Dihydrofolate reductase is the enzyme that regenerates tetrahydrofolate, and the target here is a version from Mucorales fungi. The site is a patch of strand flanked by helices and loops, where nonpolar side chains sit among charged ones, most of them acidic.

The target sequence: MTVGQHEVIAIAAALGDTYGIGYQQDLPWSIPGDWEWFQRITTKPYTSDTTLERYSFEKDSDWHNIVIMGRLSWESIPMQQRPHHNRYNIVVSSQASYNVHAVEKWEHATLVNSIQDALALATQLKKNHGRIFILGGEQIYRQMIGQDTPHCTHILLTHIQHTPSPSPPTPARLQLGSKYDETADDTLCNNNNSNKIECDTFFPSIDPAHFRTASHQELQLFVQESVPSGLQIHDPFQYEFRLYVRRE

The starting design, a 69-residue minibinder: SREREMHLRVVAIHLRMANANSGGIREQYARQALSIVRRQDISVDEELDFMRAKGEAQSVIDFFLRITQ

Co-folded model of the target and the binder:
């Protein structure tokens, strides 16, 4: 079984220069625009023509696309949102003692022992024009992207920046002397690690020898819908949707 | 239906994965296939007819026959 002719798409949101993706099995942010993007992109139908028919299929179809995730990512989904609705869910765990019933009690979810078996199942099960999305976590992304020959053909990555509120700037008129004396002793206003968002899992480096950054137009064509260009704002976060394409 | 065909395909793929493995992994995939068959009320004949119609390898078909009573 080969996966060389199938699109395999990693989708993630990553914070800052370290590409943080989680903390203690949870997201360290809440960005509704990214959640809505994730839900829409992984759920909607795709066509060779356009994206216009996805609204009709969302009402009537059980699923169009397949999502693959590791056990910890599966367990992080709140019970009432599990499995990811209107998608076929494949959960990867190499632990022999992991409870199959914890996954397969749902009709659109199954457990496999390895990412290779997940890809084999996904490529054999996918529908026409259906897509295969890799949802992580960190170990799954590393296996799919961080190798000399990446298995993922595409990466949809939301680049998140966090800008905590700075101390209020000193207006120029406050340079009359007294305010600067107080500011000179204001070591408590120095930024420290309390304003940084901690992460304990990270998206792998995207090696430019293996992936190129796509243009905004190419991103829109790939996801078959309009995508907001440039930075989007959800205080204290800014974010931008980007596509990376595996080099031939 | 499309939903029933999906279950038949998932069963066949698990049997293929079981047949390509040994030991505990083989046993796990076989149990998963049989669990789906039971939960979806799929008869042995129904799955056999599906696998034969799709040109499934005889070794996979023989494996399924051996693990069903």
């Amino acid at each position: 079984m080969t996966v060389g002719q199938h699109e395999v798409i990693a989708i993630a949101a990553a914070l800052g220069d370290t590409y943080g993706i989680g903390y203690q099995q949870d997201l360290p942010w809440s960005i509704p625009g990214d959640w809505e993007w994730f839900q829409r992109i992984t759920t909607k139908p795709y066509t060779s023509d356009t994206t216009l028919e996805r609204y009709s299929f969302e009402k009537d179809s059980d699923w169009h696309n397949i999502v693959i995730m590791g056990r910890l990512s599966w367990e992080s989904i709140p019970m009432q949102q599990r499995p990811h609705h209107n998608r076929y869910n494949i959960v990867v765990s190499s632990q022999a003692s992991y409870n199959v019933h914890a996954v397969e009690k749902w009709e659109h979810a199954t457990l496999v022992n390895s990412i290779q078996d997940a890809l084999a199942l996904a490529t054999q099960l996918k529908k026409n024009h259906g897509r295969i999305f890799i949802l992580g976590g960190e170990q799954i992304y590393r296996q799919m992207i961080g190798q000399d020959t990446p298995h993922c053909t595409h990466i949809l990555l939301t680049h998140i920046q966090h800008t905590p509120s700075p101390s209020p700037p000193t207006p120029a008129r406050l340079q009359l002397g007294s305010k600067y004396d107080e500011t000179a002793d204001d070591t408590l206003c120095n930024n420290n690690n309390s304003n940084k968002i901690e992460c304990d899992t990270f998206f792998p480096s995207i090696d430019p020898a293996h992936f190129r950054t796509a243009s905004h137009q190419e991103l829109q064509l790939f996801v078959q819908e309009s995508v907001p260009s440039g930075l989007q704002i959800h205080d204290p976060f800014q974010y931008e949707f980007r596509l990376y394409v595996r080099r031939e | 239906s499309r939903e029933r065909e999906m279950h038949l395909r998932v069963v066949a793929i698990h049997l293929r994965m079981a047949n390509a493995n040994s030991g505990g992994i083989r046993e796990q995939y076989a149990r998963q296939a049989l669990s789906i068959v039971r939960r979806q009320d799929i008869s042995v004949d129904e799955e056999l007819d599906f696998m034969r119609a799709k040109g499934e390898a005889q070794s996979v078909i023989d494996f399924f026959l051996r693990i069903t009573q």

Every structure and outcome below is a computational prediction, and none comes from a lab measurement.

The binder meets the site with two helices. The first runs from around the target's Trp63 and His108 to its Leu121 and Asp117, while the second lies over target residues Val100, Glu104 and Leu111 to Asn113. Each mutant is made from, and compared with, the best design so far, which we call the parent sequence.

Relative to the parent sequence, swapping methionine 6 to arginine and glutamine 28 to arginine is predicted to disfavor complex formation. On the first helix, Met6 nestles against the target's Trp63, Tyr88 and His108. Arginine keeps only Trp63 and brings its positive charge near the target's Lys127, probably a poor trade. On the second helix, Arg28 leaves target Val100 and Asn113 for Leu111 and the backbone of Ser93 and Gln95. Either swap could be responsible.

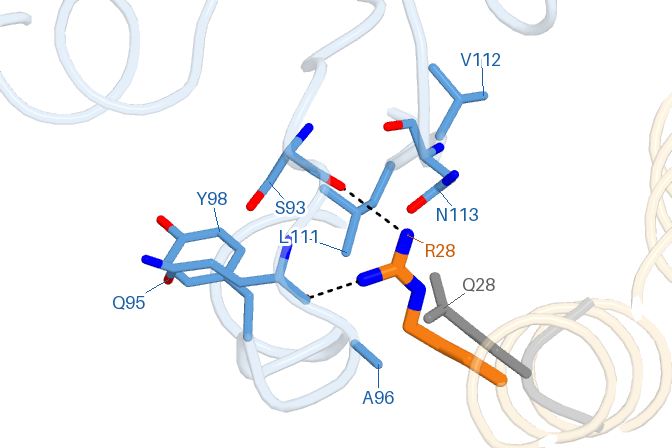
Glutamine 28 to arginine near target Ser93, Gln95, Leu111 and Asn113, with the old side chain in gray, the new one in orange and target residues in blue. Throughout, dashed lines are the polar contacts of just the one model drawn; some don't hold up in repeat predictions, and the text doesn't count them.

Swap isoleucine 25 to glutamine and glutamine 32 to histidine, both on the second helix, and predicted binding ends up far weaker. In the parent, Ile25 rests on the target's Asn113, while Gln32 touches target Val100 and hydrogen-bonds to Glu104 and the backbone of Leu111. The mutant cannot be placed reliably, so its contacts are unknown.

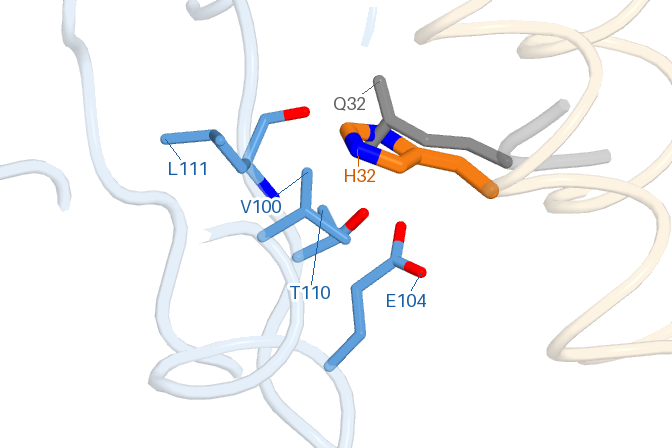
Glutamine 32 to histidine, with target Val100, Glu104, Thr110 and Leu111.

On its own, glutamine 32 to arginine is predicted to make the design bind much worse. A positive charge beside the target's Glu104 sounds attractive, yet no dependable binding arrangement emerges. Glutamine's shorter, neutral side chain may be better sized to reach the target backbone.

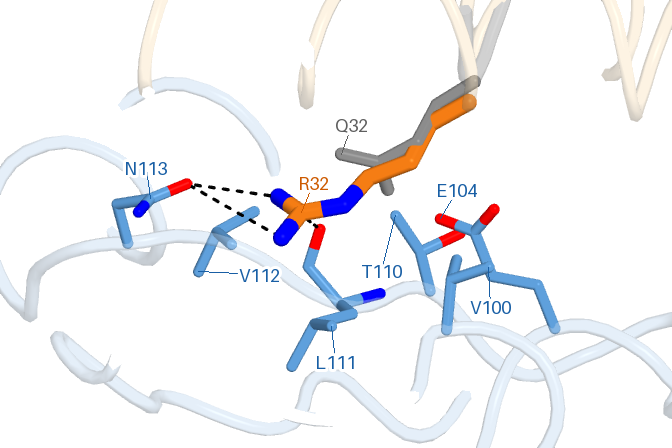
Glutamine 32 to arginine beside target Val100, Glu104 and Leu111.

Put simply, methionine 17 to alanine is expected to make this binder stick far less tightly. Met17, on the first helix, leans against the target's Asp117, and with alanine the binder's position becomes uncertain. That contact seems too modest to explain the loss, so methionine may also support the binder's own structure.

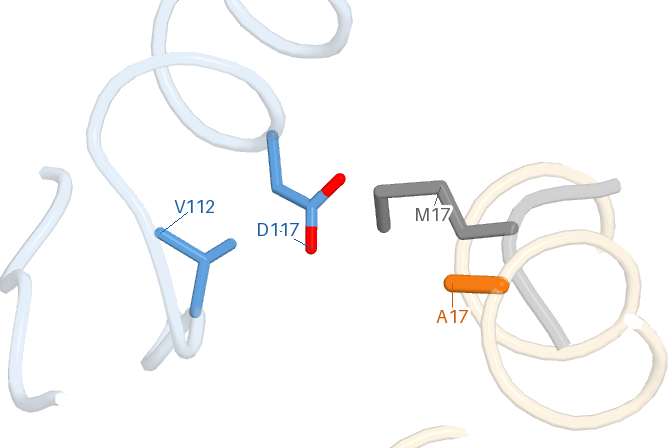
Methionine 17 to alanine, with target Val112 and Asp117.

Compared with the parent sequence, tyrosine 29 to phenylalanine strongly disfavors the modelled complex. From the second helix, Tyr29 lies against target Val112, Asn113 and Asp117, hydrogen-bonding to the Asn113 backbone and to Asp117. Phenylalanine lacks only the hydroxyl, yet the mutant finds no clear seat on the target, suggesting that this group anchors the interface.

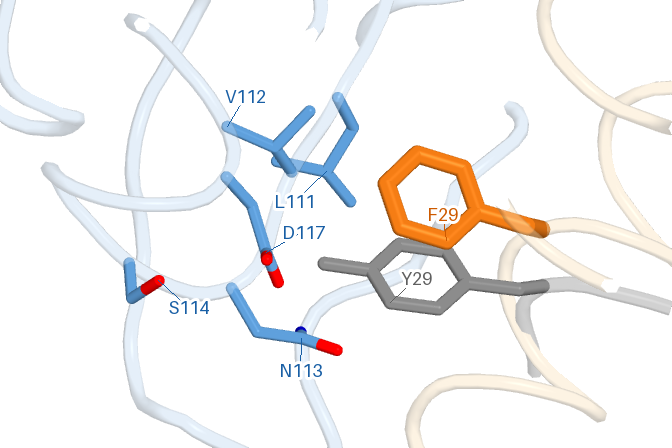
Tyrosine 29 to phenylalanine near target Val112, Asn113 and Asp117.

Swap isoleucine 13 to phenylalanine and the result is a stronger predicted binder. Ile13, on the first helix, touches the target's Leu121 and Gln124, whereas the ring spreads across Asp117, Ala120 and Leu121. Its broad face probably covers this target helix better. Elsewhere, binder Arg39 gains a salt bridge to target Glu104, though binder Gln28 loses its hydrogen bond to target Asn113. This mutant replaces the starting design as the parent sequence.

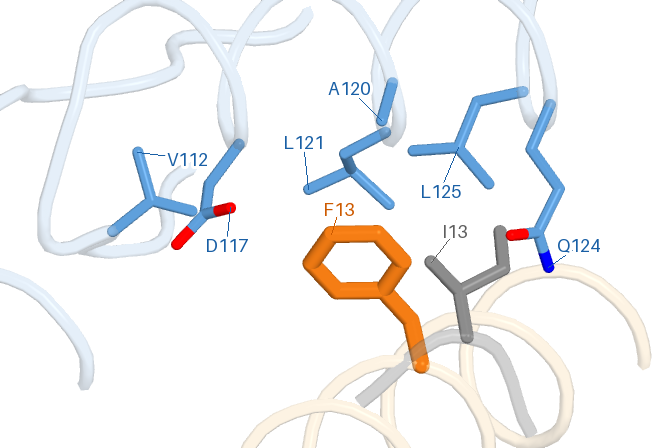
Isoleucine 13 to phenylalanine, with target Asp117, Ala120, Leu121 and Gln124.

Histidine 14 to leucine, next door, is computed to make the design bind much better. His14 hydrogen-bonds to the target's Thr110 and the backbone of Leu111, while leucine only grazes those residues, and the binder's Arg39 salt bridge disappears too. Binder Gln28 now touches target Leu111, but the contacts do not explain so large a gain. Perhaps leucine is cheaper to shield from water, or steadies the helix. Leu14 joins Phe13 in the parent sequence.

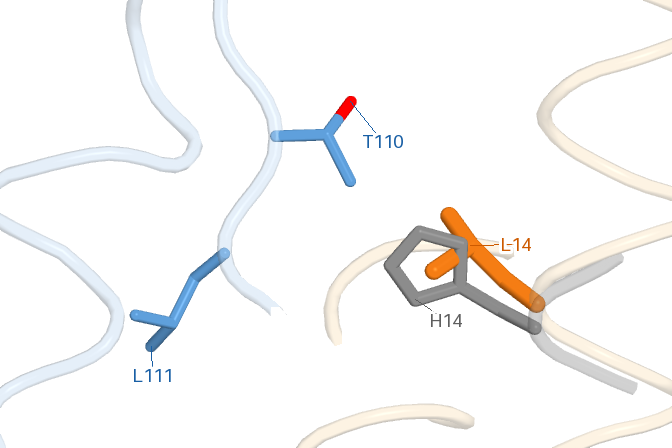
Histidine 14 to leucine beside target Thr110 and Leu111.

In short, tyrosine 29 to leucine is predicted to loosen the binder's hold considerably. Leucine only brushes the target's Leu111 and Asn113, and its side chain cannot replace tyrosine's hydrogen bonds to Asp117 and the Asn113 backbone. A greasy residue appears insufficient here.

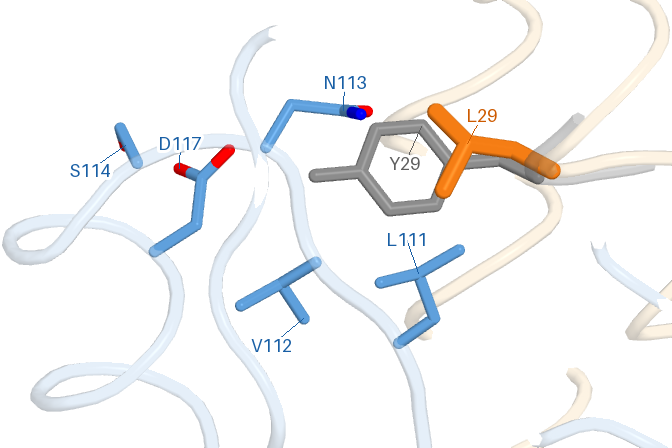
Tyrosine 29 to leucine, with target Leu111, Asn113 and Asp117.

Relative to the parent sequence, arginine 16 to glycine with tyrosine 29 to lysine is predicted to disfavor binding sharply. Glycine gives up Arg16's hydrogen bond to target Gln124, makes no lasting contact and may loosen the first helix. Lys29 does hydrogen-bond to target Asn113 and the Leu111 backbone, but loses the ring's packing and the link to Asp117. The two effects cannot be separated.

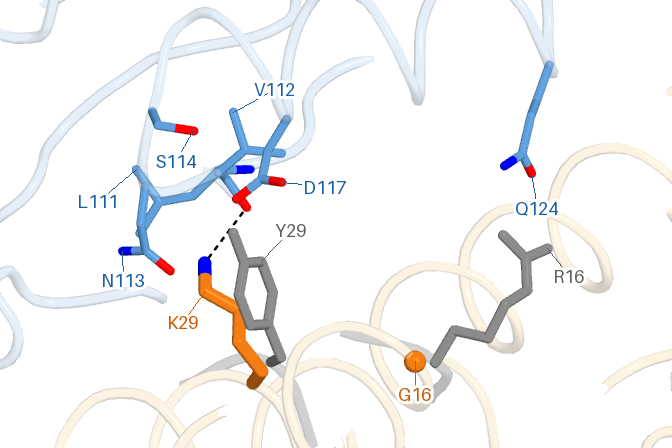
Tyrosine 29 to lysine and arginine 16 to glycine, with target Leu111, Asn113, Asp117 and Gln124.

Swap leucine 14 to methionine and modelled binding ends up much weaker. Methionine actually settles against the target's Thr110, which leucine hardly reaches, so more contact is no guarantee of improvement. Binder Arg2 also comes near the like-charged target Lys127. With histidine and methionine both trailing leucine, its compact, branched shape may be what counts.

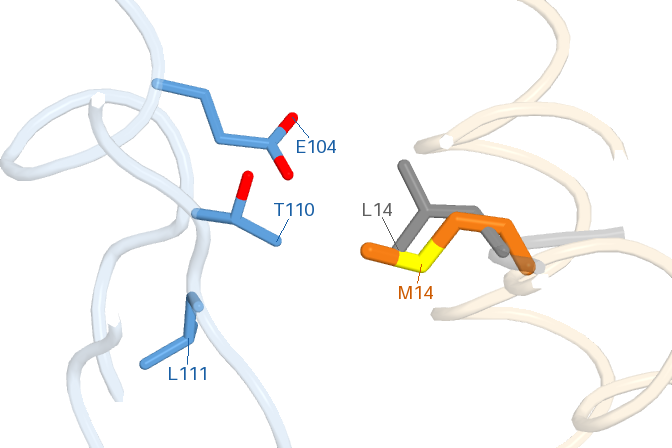
Leucine 14 to methionine near target Glu104, Thr110 and Leu111.

With isoleucine 25 to valine, the design is expected to bind about the same. Both side chains rest on the target's Ala96 and Asn113, so isoleucine's extra carbon seems to add little. The parent sequence keeps Ile25.

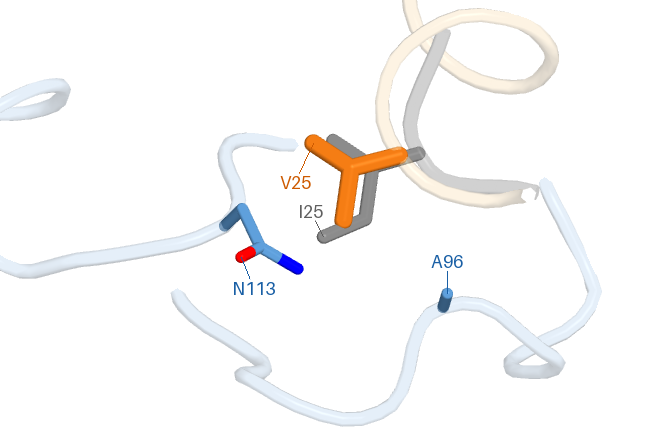
Isoleucine 25 to valine beside target Ala96 and Asn113.

Put simply, tyrosine 29 to serine is predicted to make the binder stick much less tightly. No trustworthy placement emerges for it. Serine has a hydroxyl, but presumably holds it too close to the helix to reach the target's Asn113 and Asp117 as tyrosine does.

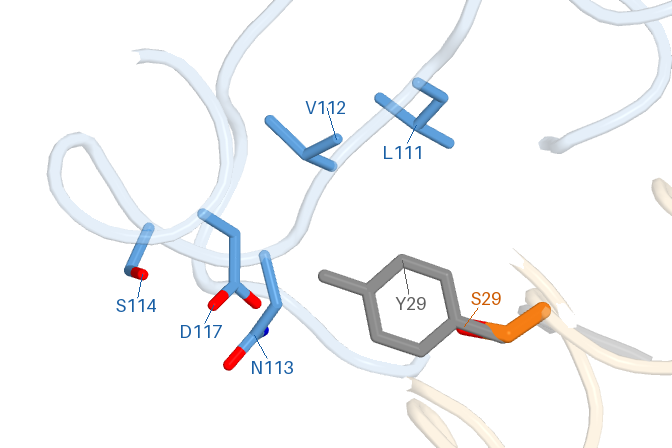
Tyrosine 29 to serine, with the mutant overlaid on the parent's pose near target Val112, Asn113 and Asp117.

Against the parent sequence, arginine 9 to isoleucine plus arginine 31 to leucine is predicted to favor complex formation. On the first helix, Ile9 keeps Arg9's contact with target Leu125 but drops its hydrogen bond to the Gln124 backbone. On the second, Arg31 hydrogen-bonds to target His101 and touches Glu104, whereas Leu31 has no consistent partner. Binder Gln28 also gains a hydrogen bond to the backbone of target Gln95. A nonpolar neighbor plausibly suits Leu125, but neither swap can take the credit alone. Both carry forward.

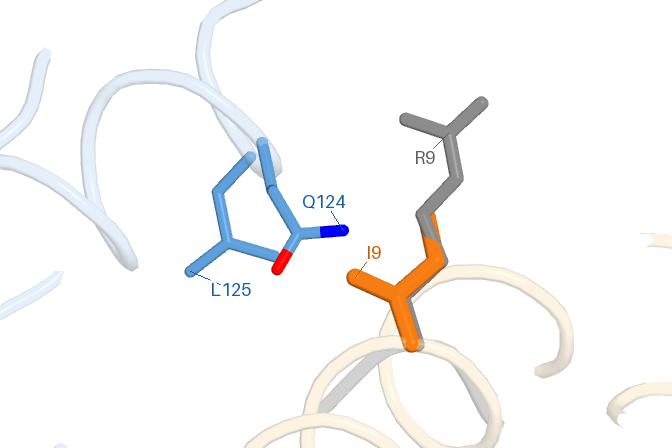
Arginine 9 to isoleucine, with target Gln124 and Leu125.

Swap phenylalanine 13 to aspartate and methionine 17 to glutamine, and the design ends up a far weaker predicted binder. Its position on the target is unresolved. In the parent, Phe13 covers target Asp117, Ala120 and Leu121, while Met17 just skims Asp117. Replacing the ring with a negative charge beside that acid is a likely problem, although Gln17 may contribute.

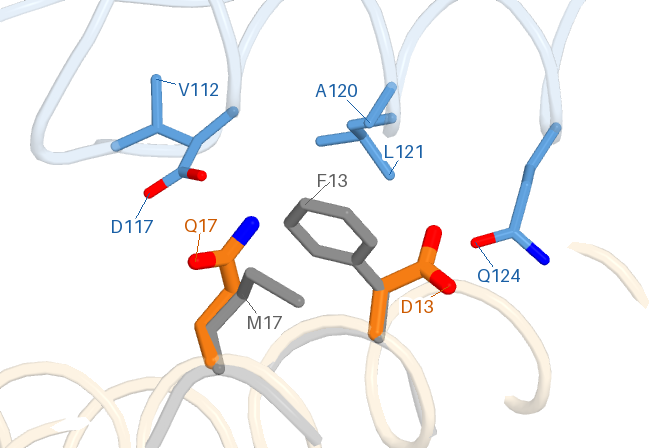
Phenylalanine 13 to aspartate and methionine 17 to glutamine, overlaid on the parent's pose near target Asp117, Ala120 and Leu121.

Glutamine 28 to serine makes little difference to computed binding. In the current parent, Gln28 hydrogen-bonds to the target's loop backbone at Gln95, Ala96 and Tyr98 and lies against Ala96 and Val100. Serine makes only glancing contact with target Val100 and Leu111, so those loop bonds may be worth little more than bonds to water. The parent sequence retains Gln28.

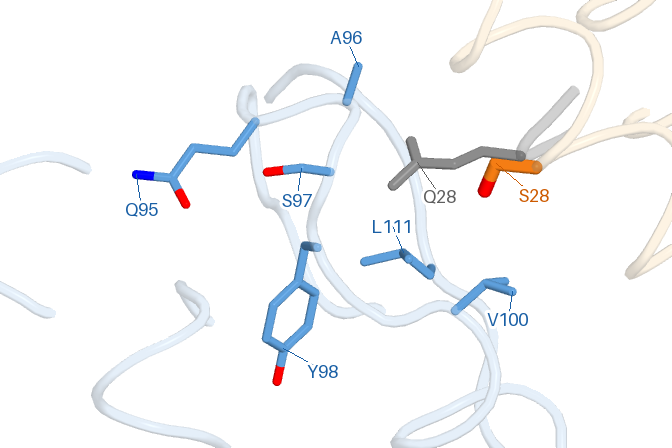
Glutamine 28 to serine, with target Gln95, Ala96, Tyr98, Val100 and Leu111.

In plain terms, arginine 2 to alanine with methionine 17 to alanine is expected to weaken the binder's grip greatly. Ala2 removes a positive charge near the target's Lys127, but the binder adopts a different pose, with Ala2 against target Gln217 and Ala17 making no stable contact. Ala17 is the likelier culprit, given that it hurts the starting design on its own.

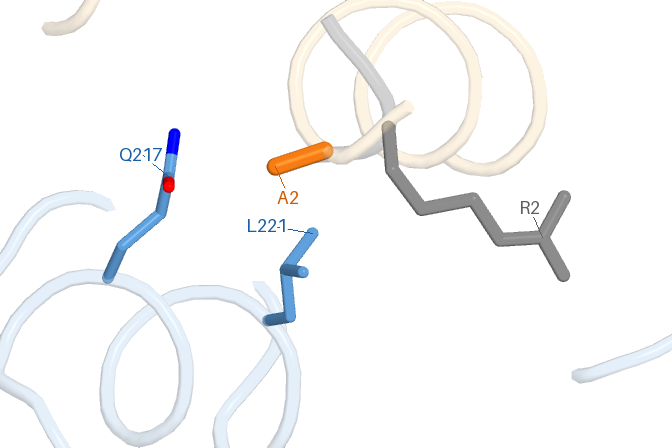
Arginine 2 to alanine near target Gln217 and Leu221, with the parent binder overlaid on the new pose.

Relative to the parent sequence, glutamine 28 to phenylalanine with glutamine 32 to tryptophan is predicted to disfavor the complex strongly. The rings make broad contact: both touch target Val100 and Leu111, with Phe28 reaching Val112 and Asn113, and Trp32 reaching Val103, Glu104 and Thr110. However, the glutamines' hydrogen bonds to the target backbone vanish. Since position 28 tolerates serine, losing Gln32 may matter more, though bulk at either position could hurt.

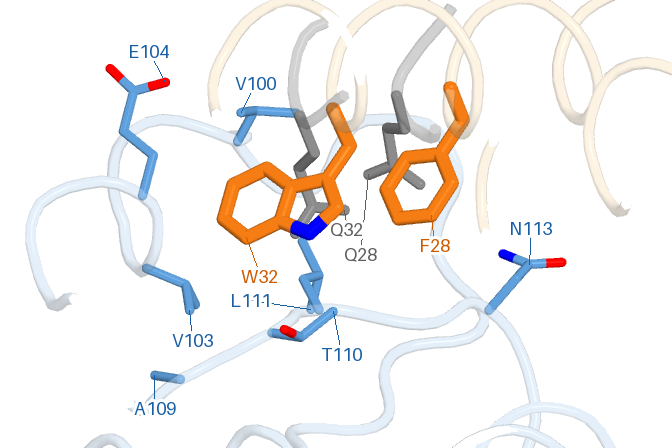
Glutamine 28 to phenylalanine and glutamine 32 to tryptophan, with target Val100, Val103, Glu104, Leu111 and Asn113.

Swap serine 35 to methionine and predicted binding ends up much like the parent's. This second-helix position trades a hydrogen bond to the target's Glu104 for packing against His101 and Glu104, apparently an even exchange. Ser35 stays.

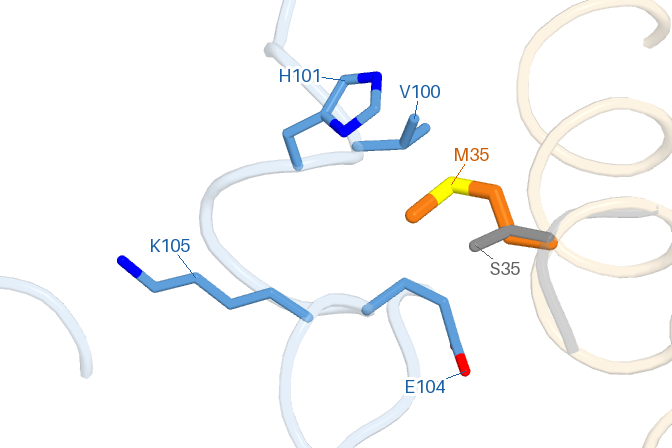
Serine 35 to methionine beside target His101 and Glu104.

The best design overall carries four swaps: arginine 9 to isoleucine, isoleucine 13 to phenylalanine, histidine 14 to leucine and arginine 31 to leucine. It is predicted to bind far better than the starting design, with a confidently modelled interface.

Its sequence: SREREMHLIVVAFLLRMANANSGGIREQYALQALSIVRRQDISVDEELDFMRAKGEAQSVIDFFLRITQ

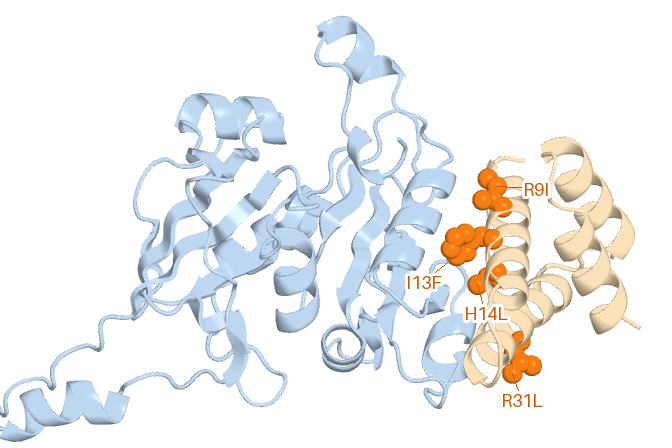
The whole final complex, with the target in pale blue, the binder in pale orange and the side chains that differ from the start as orange spheres.

So what does this target want? Along the binder's first helix, the predictions favor a mostly nonpolar face. Phenylalanine at 13 covers target Asp117, Ala120 and Leu121, and leucine at 14 beats both histidine and methionine despite its light contact. The best design also sets Met6 against the target's Trp63, Tyr88 and His108, and Ile9 and Val10 against its Leu125, though none of these three binder positions is tested alone.

On the second helix, the predictions favor well-placed polar groups. Position 29 appears to need tyrosine's ring and hydroxyl together to engage target Asn113 and Asp117, and glutamine at 32, bonded to the backbone of target Leu111, fares best of the residues tried. There is more freedom at binder positions 25, 28 and 35, which accept valine, serine and methionine respectively.

The predictions argue against replacing the binder's Tyr29, trimming Met17 to alanine or putting arginine at 32. Less certainly, because the evidence comes from paired swaps, they also discourage charges at 6 and 13, glycine at 16 and large rings at 28 and 32.